# Fitting a minibinder to a Bradyrhizobium DUF982 protein

The binder covers a largely hydrophobic stretch of helical surface, edged by loops and charged side chains, on a DUF982 domain-containing protein from Bradyrhizobium.

Target sequence: MMTKRFAIRSDEPITVDTLERCLDCLAILMDQSPQGGEVYLAIFERLESELATAKAKEDMMERARVRAARFMQEHSIKK

Starting design, an 86-residue helical minibinder: SEEEREAKEIAEREERKGVEKLRRIVREAKEGRGSSESALSLMMRIVATLLIVQSTADSEGLSEENKLRVLRRTEKELEKLLKEPQ

Co-folded model of the target and the binder:
């Protein structure tokens, strides 16, 4: 069977990584679409929006972790 | 020719497989809750299914014309399924 190098599994978790891979795959499908890819536009827009949300959430969580680490270090708290 | 007839039969078979899988995916989503994760999961499953249709057409050795025919038919069916009432 052909490798799954560019495949997205149907049971993959929704993460920044899987959303990015899915968007890359969908972009290829749209580019190769014999009918111009318009059927995929709503899906593409939704996936882009969700990717932006997932990235913003990751950034926020990282900022929170940095603040917690700084607080614990400044107050000599060990985890 | 016999080769063209056989190639057309293979392409038609792959069309049916893709269409049936898309119908199943959409039906399963309509039976689930309308949560944001359910809709997103549906979209990722649609993409995965279309990638499989494309890779299967490649592995079956379909001509470029027949691959485009499979994709065109599958896309039209997807369009119908997405327009159906929820």
């Amino acid at each position: 069977m052909m490798t799954k190098r560019f495949a997205i599994r149907s049971d993959e978790p929704i993460t920044v990584d899987t959303l990015e891979r899915c968007l890359d795959c969908l972009a290829i499908l749209m580019d190769q679409s014999p009918q111009g890819g318009e059927v995929y536009l709503a899906i593409f827009e939704r996936l882009e929006s969700e990717l932006a949300t997932a990235k913003a959430k990751e950034d926020m969580m990282e900022r929170a972790r940095v603040r917690a680490a700084r607080f614990m270090q400044e107050h000599s708290i060990k985890k | 020719s016999e080769e063209e007839r056989e190639a057309k039969e293979i392409a038609e078979r792959e069309e049916r497989k893709g269409v049936e899988k898309l119908r199943r995916i959409v039906r399963e989503a309509k039976e689930g809750r309308g949560s944001s994760e359910s809709a997103l999961s549906l979209m990722m499953r649609i993409v995965a299914t279309l990638l499989i249709v494309q890779s299967t057409a490649d592995s079956e050795g379909l001509s470029e014309e027949n691959k485009l025919r499979v994709l065109r038919r599958t896309e039209k069916e997807l369009e119908k399924l997405l327009k159906e009432p929820q």

Every binding verdict here is computed from predicted structures, and nothing is measured. Each design is compared with the baseline, the best design so far, and its replacements carry forward only if it becomes the new baseline. Residues belong to the binder unless marked as the target's.

## Helix 2 and its flanks

Q: Which better describes the design with Leu40→Phe, Ala48→Pro and Leu50→Phe: a stronger binder than the baseline, or a weaker one?

A: A far weaker one, by prediction. In the baseline, Leu40 rests against target Ile14, Leu19 and Glu50, Ala48 against target Ile8, and Leu50 against target Leu29 and Tyr40. The new design has no reliable placement. Proline may disrupt helix 2, or the rings may crowd the interface.

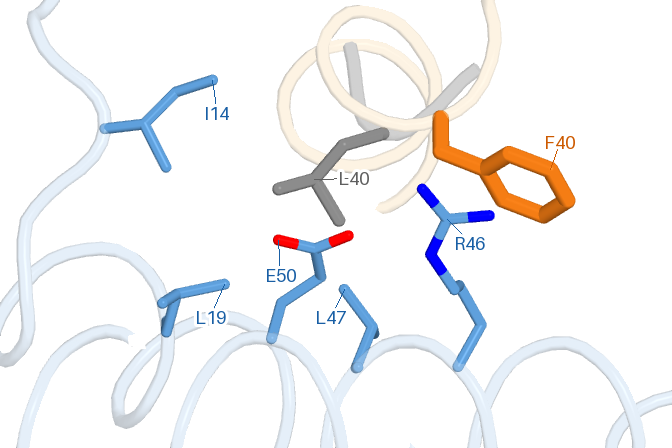
Leu40→Phe, with the old side chain gray, the new one orange, and target residues including Ile14, Leu19 and Glu50 blue. In every panel, a dashed line is a polar contact in that particular model; the text follows the consensus of the predictions, so the two can differ.

Q: What do Val47→Ile and Gln54→Arg do to binding?

A: They strengthen predicted binding, and both enter the baseline. Ile47 keeps valine's contacts with target Cys22 and Leu26, and Arg54 keeps the hydrogen bond to target Gln32. Isoleucine's extra carbon may fill the hydrophobic patch better, but neither replacement is tested alone.

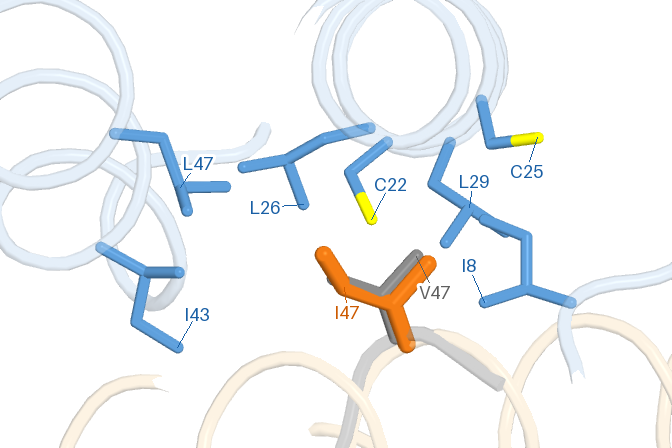
Val47→Ile beside target Cys22, Cys25 and Leu26.

Q: With Leu40→Tyr, Ile46→Leu and Ile47→Val, is binding stronger or weaker?

A: Much weaker in the model, with no dependable pose. Leu40 had met target Ile14, Arg46 and Glu50, and Ile46 target Ile43. Valine already fitted against target Cys22 and Leu26 in the starting design, so suspicion falls mainly on the other two replacements.

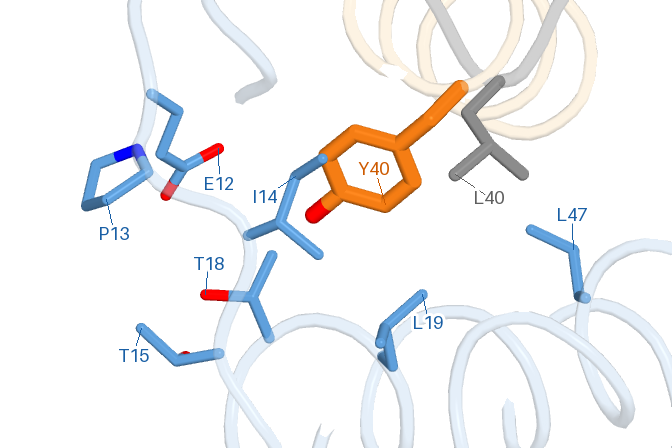
Leu40→Tyr near target Ile14, Thr18 and Leu19.

Q: Do Ser38→Val and Glu79→Ile make a better, worse or equivalent binder?

A: A far worse predicted binder. Ser38 had no lasting target contact, and Glu79 on helix 3 only grazed target Val39. Such light contacts do not explain why the design no longer docks convincingly.

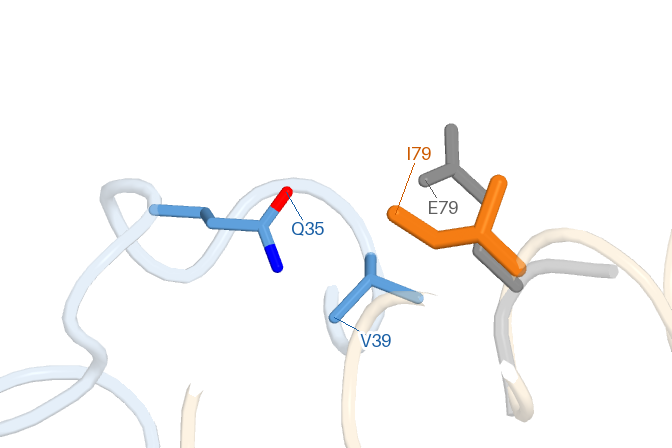
Glu79→Ile near target Gln35 and Val39.

Q: Would adopting Met44→Ile and Ala48→Met improve on the baseline?

A: No, it is a predicted setback. Position 44 keeps target Cys22 but trades target Glu12 and Thr18 for Ile14. Met48 reaches target Phe6 as well as Ile8, while Arg45 loses target Ser10. The added bulk may disturb the fit along this target loop.

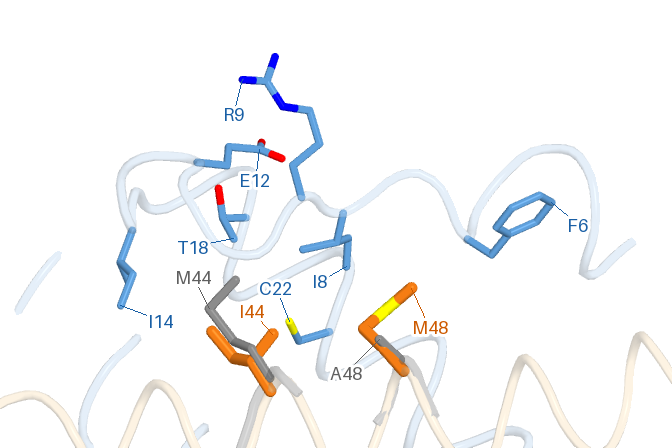
Met44→Ile and Ala48→Met among target Phe6, Ile8, Ile14 and Cys22.

Q: Would a design with Glu3→Leu and Leu51→Met lose grip on the target?

A: No, its modelled grip tightens, and it becomes the baseline. Position 3 makes no steady contact in either form. Met51 retains target Cys25 and Leu29 but gives up target Ile8, and Ile46 eases away from target Ile43. Flexible methionine may fit more comfortably, though the contacts leave the gain unexplained.

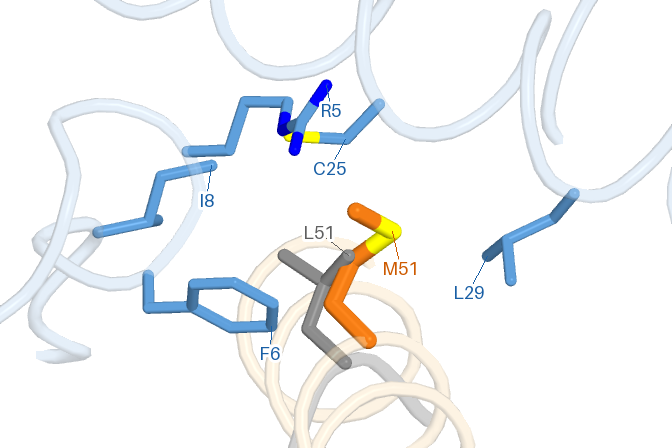
Leu51→Met beside target Ile8, Cys25 and Leu29.

## Helix 3 and the middle of helix 2

Q: Is the design with Ser36→Gln, Arg72→Lys and Leu82→Phe a stronger binder than the baseline, or a weaker one?

A: A weaker one, as computed. Lys72 preserves arginine's contacts with target Pro34 and Gln35, and Phe82 sits more firmly on target Val39 and Ile43. Gln36, however, lacks serine's hydrogen bond to target Arg46, and Arg54 stops packing against target Gln32. These losses may outweigh the added packing.

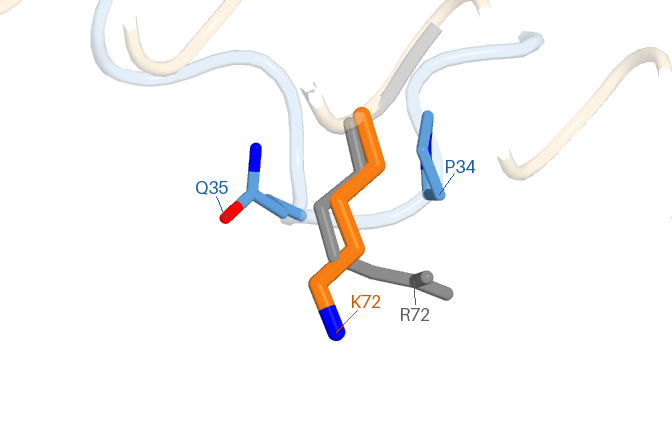
Arg72→Lys beside target Pro34 and Gln35.

Q: What happens to binding with Ser36→Ala, Leu68→Trp and Glu79→Ile?

A: Predicted binding weakens sharply, and no trustworthy pose emerges. Alanine cannot supply serine's side-chain hydrogen bond to target Arg46, tryptophan may be too large where Leu68 met target Pro34, and isoleucine removes a charge beside target Val39. Both designs containing Ile79 have fared badly, but neither isolates it.

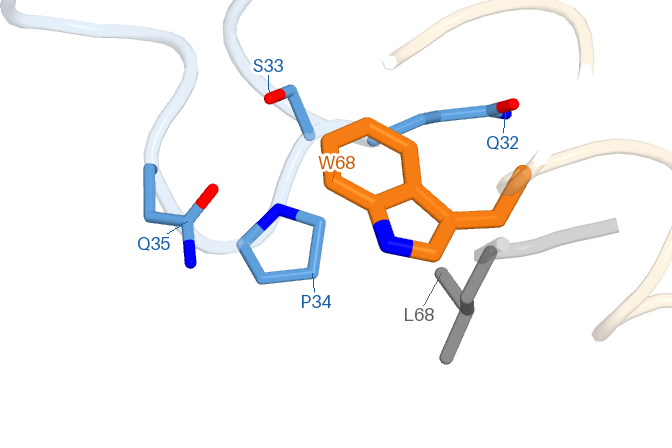
Leu68→Trp near target Ser33, Pro34 and Gln35.

Q: Which word fits binding after Met44→Ser and Asp58→Asn: stronger or weaker?

A: Weaker, by prediction. Met44 spanned target Ile8, Glu12, Thr18 and Cys22, whereas small, polar serine reaches only target Ile8. Position 58 has no steady partner either way, so lost hydrophobic packing is the likelier cause.

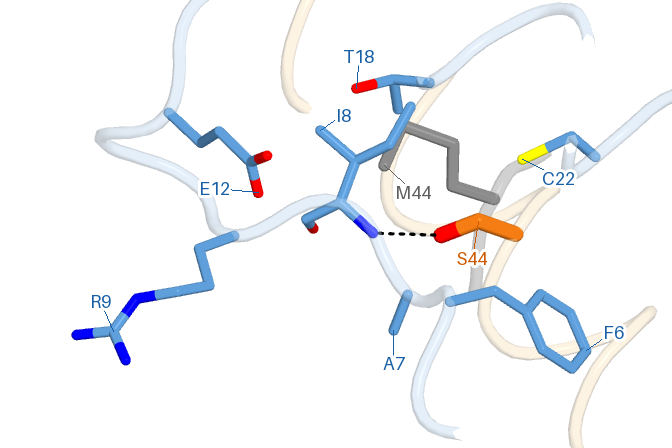
Met44→Ser among target Ile8, Glu12, Thr18 and Cys22.

Q: How does the design with Ile46→His and Leu78→Trp rate: better, worse or equivalent?

A: Far worse in the model. His46 loses a faint contact with target Ile43, and Trp78 loses leucine's hold on target Val39 and Tyr40. The binder shifts, bringing helix 1 onto target Tyr40 and Ile43 while Leu71 leaves target Pro34. The large ring may not fit where leucine sat.

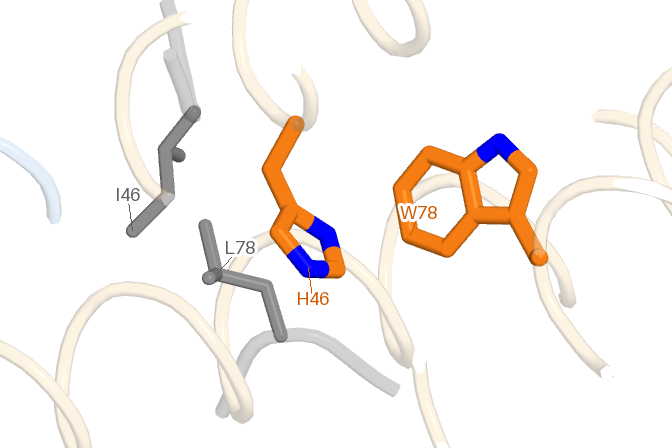
Leu78→Trp and Ile46→His, with the old binder laid onto the new pose and no target residue close enough to draw.

Q: Would taking Met44→Ile, Thr74→Ser and Gln86→Glu improve on the baseline?

A: No, predicted binding is about equal, so the baseline stays. Ile44 contacts target Ile14 and Cys22 in place of methionine's wider spread, while positions 74 and 86 remain off the interface. Isoleucine therefore seems tolerable, hinting that Met48 contributed to the earlier setback.

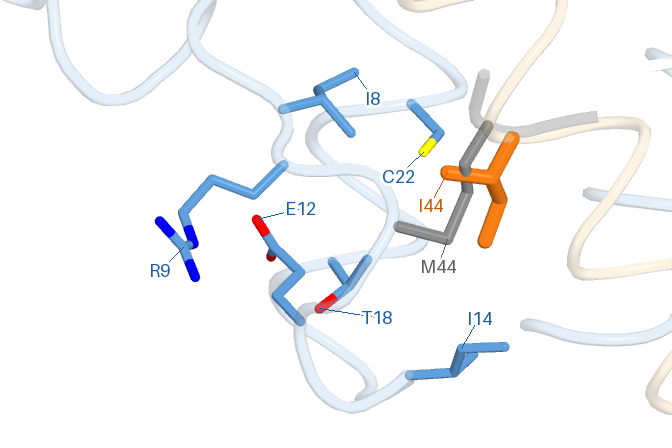
Met44→Ile near target Ile14, Thr18 and Cys22.

## The target's N-terminal loop and neighboring helix

Q: Would Met51→Gln, Lys76→Glu and Leu78→Asp loosen the binder's grip?

A: No, its predicted grip tightens, and all three join the baseline. Where methionine met target Cys25 and Leu29, Gln51 meets target Arg5, Phe6 and Cys25, with its amide hydrogen-bonded to the target Phe6 backbone. Position 76 releases target Gln35, and position 78 releases target Val39 and Tyr40.

The binder shifts, and Ser36 loses its bond to target Arg46. On helix 1, Val19 now meets target Tyr40, Leu22 meets target Ile43, and Arg23 hydrogen-bonds to the target Val39 backbone. Helix 1 also engaged in the Trp78 design, so the new backbone bonds may be what sets this one apart.

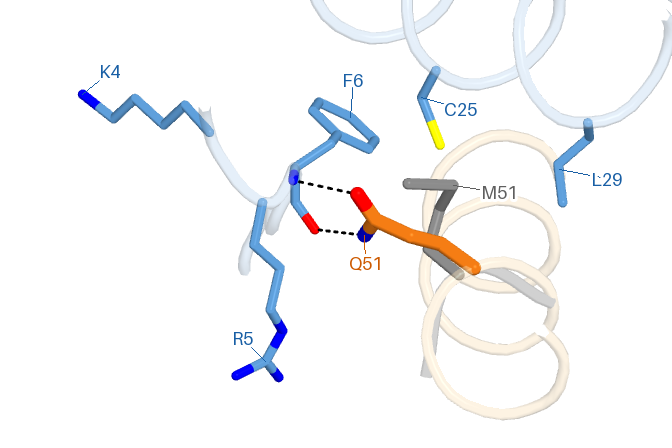
Met51→Gln beside target Arg5, Phe6 and Cys25.

Q: Do Glu37→Phe and Arg45→Gln give a stronger binder than the baseline, or a weaker one?

A: A much weaker one is expected, with no reliable placement. Glu37 had leaned on target Ile14, and Arg45 on target Ile8 and Ser10. Charged side chains can pack through their carbon stems while their tips stay in water, which a rigid ring or shorter amide may not reproduce.

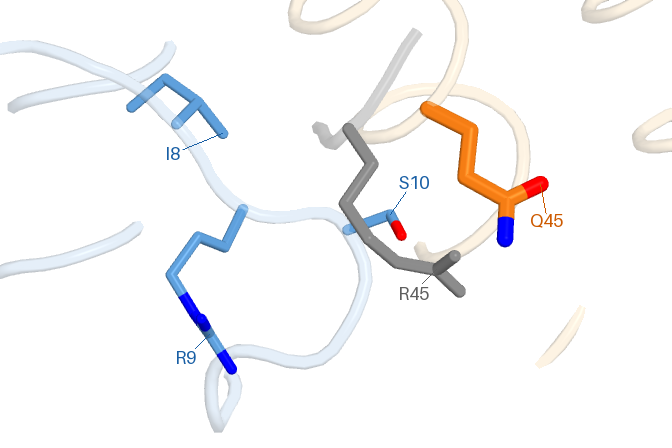
Arg45→Gln beside target Ile8, Arg9 and Ser10.

Q: What do Arg45→His, Arg54→Lys and Ser55→Pro do to binding?

A: They greatly weaken modelled binding, leaving the pose uncertain. Histidine may miss Arg45's loop contacts, and lysine may not reproduce Arg54's hydrogen bonds to the backbone of target Leu29 and Gln32. Ser55 had no steady contact, but proline there could distort helix 2.

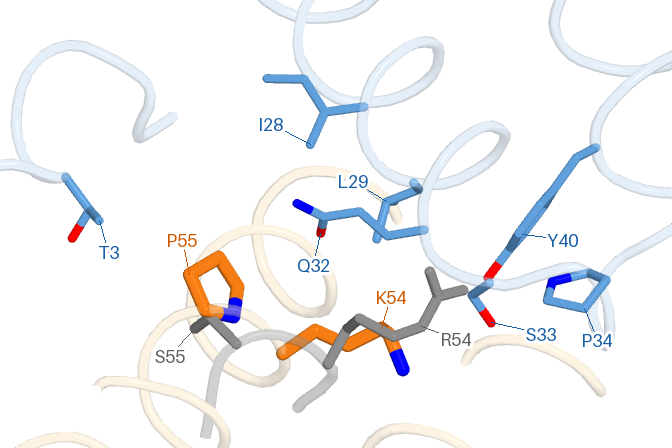
Arg54→Lys and Ser55→Pro near target Leu29 and Gln32.

Q: Is binding stronger or weaker with Ile47→Trp, Gln51→Glu and Arg54→Trp?

A: Far weaker, as computed, and no convincing pose appears. Tryptophan may overfill Ile47's place against target Cys22, Cys25 and Leu26. The other replacements remove the amide and guanidinium groups that bonded to the target's backbone, so any of the three could contribute.

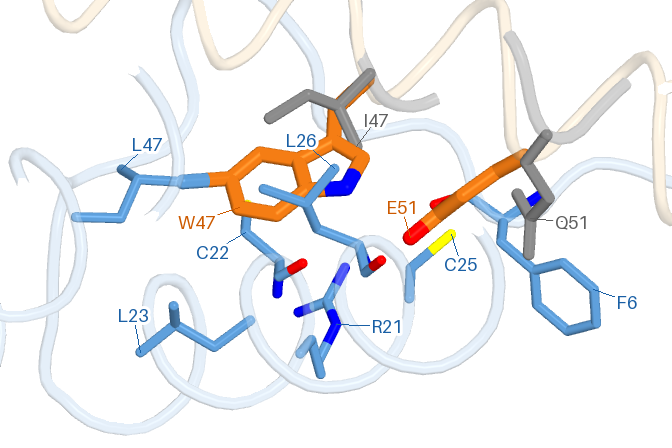
Ile47→Trp and Gln51→Glu among target Phe6, Cys22, Cys25 and Leu26.

Q: Is the design with Ala48→Tyr and Ile52→Val better, worse or equivalent?

A: A worse predicted binder. Ala48 sat against target Phe6, whereas tyrosine meets target Lys4 and Arg5. Position 52 stays out of contact. Met44 also loses target Phe6 and Arg23 loses target Val39, suggesting that bulk at 48 unsettles the wider fit.

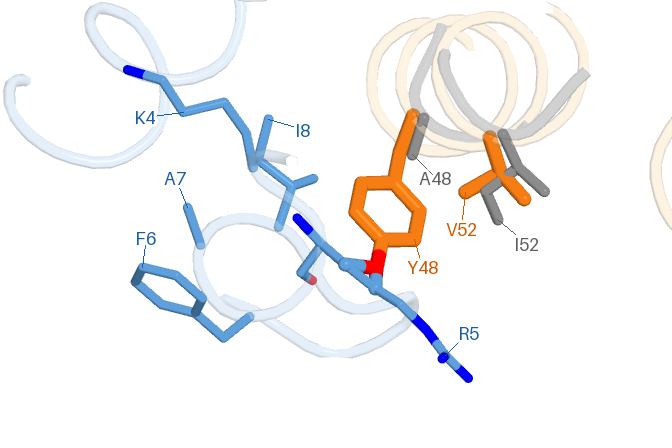
Ala48→Tyr and Ile52→Val near target Lys4, Arg5 and Phe6.

Q: Would Leu22→Ser and Gln51→Asp be an improvement on the baseline?

A: No, a large setback is predicted. Ser22 loses leucine's contact with target Ile43, as does Val26, and Arg23 releases target Val39. The shorter Asp51 keeps target Phe6 and Cys25, but its backbone hydrogen bond moves to target Ala7. Either disturbance could account for the decline.

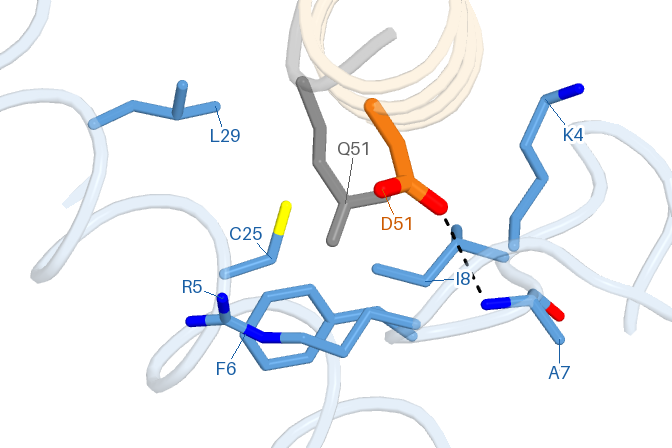
Gln51→Asp beside target Phe6, Ala7 and Cys25.

Q: Would the binder lose grip with Gly34→Trp and Met44→Tyr?

A: Yes, its modelled grip loosens greatly. Trp34 loses glycine's slight touch on target Arg46. Tyr44 keeps target Cys22 and hydrogen-bonds to target Glu12, but abandons target Phe6, Ile8, Ile14, Thr18 and Leu19. Gln51 also loses its backbone bond. The new polar contact probably cannot repay these losses, though replacing a loop glycine may also matter.

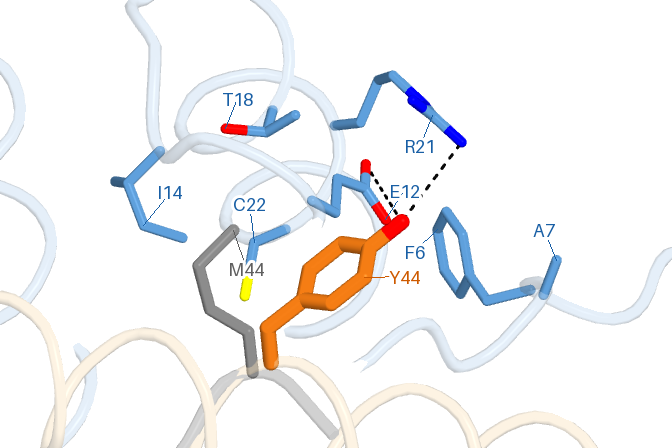
Met44→Tyr among target Phe6, Glu12, Ile14 and Cys22.

## The whole interface

The best design carries Glu3→Leu, Val47→Ile, Leu51→Gln (by way of methionine), Gln54→Arg, Lys76→Glu and Leu78→Asp. It is predicted to bind far better than the start, with a confidently modelled interface.

Final design: SELEREAKEIAEREERKGVEKLRRIVREAKEGRGSSESALSLMMRIIATLQIVRSTADSEGLSEENKLRVLRRTEEEDEKLLKEPQ

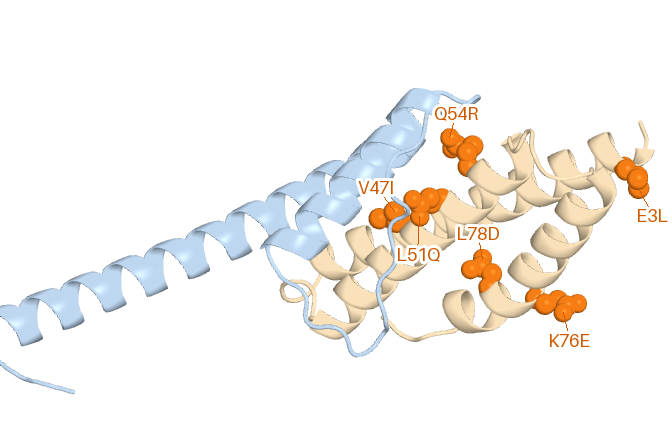
The final complex, with the target pale blue, the binder pale orange, and side chains that differ from the start as orange spheres.

The predictions favor an aliphatic ridge on helix 2: Leu40 against target Ile14 and Leu19, flexible Met44 between the target's loop and helix, and Ile47 against target Cys22, Cys25 and Leu26. Beside it, they favor a small Ala48 and a long Arg45 along the target's loop. Gln51 and Arg54 supply polar tips that bond to the target's backbone. On helix 1, hydrophobic Val19, Leu22 and Val26 cover target Tyr40 and Ile43, while Arg23 bonds to the backbone of target Val39.

Because the replacements come in groups, each preference is an inference. Within that limit, the predictions favor keeping proline out of helix 2, acidic side chains away from 51, serine away from 22 and 44, and aromatic rings out of positions 40, 44, 47 and 48.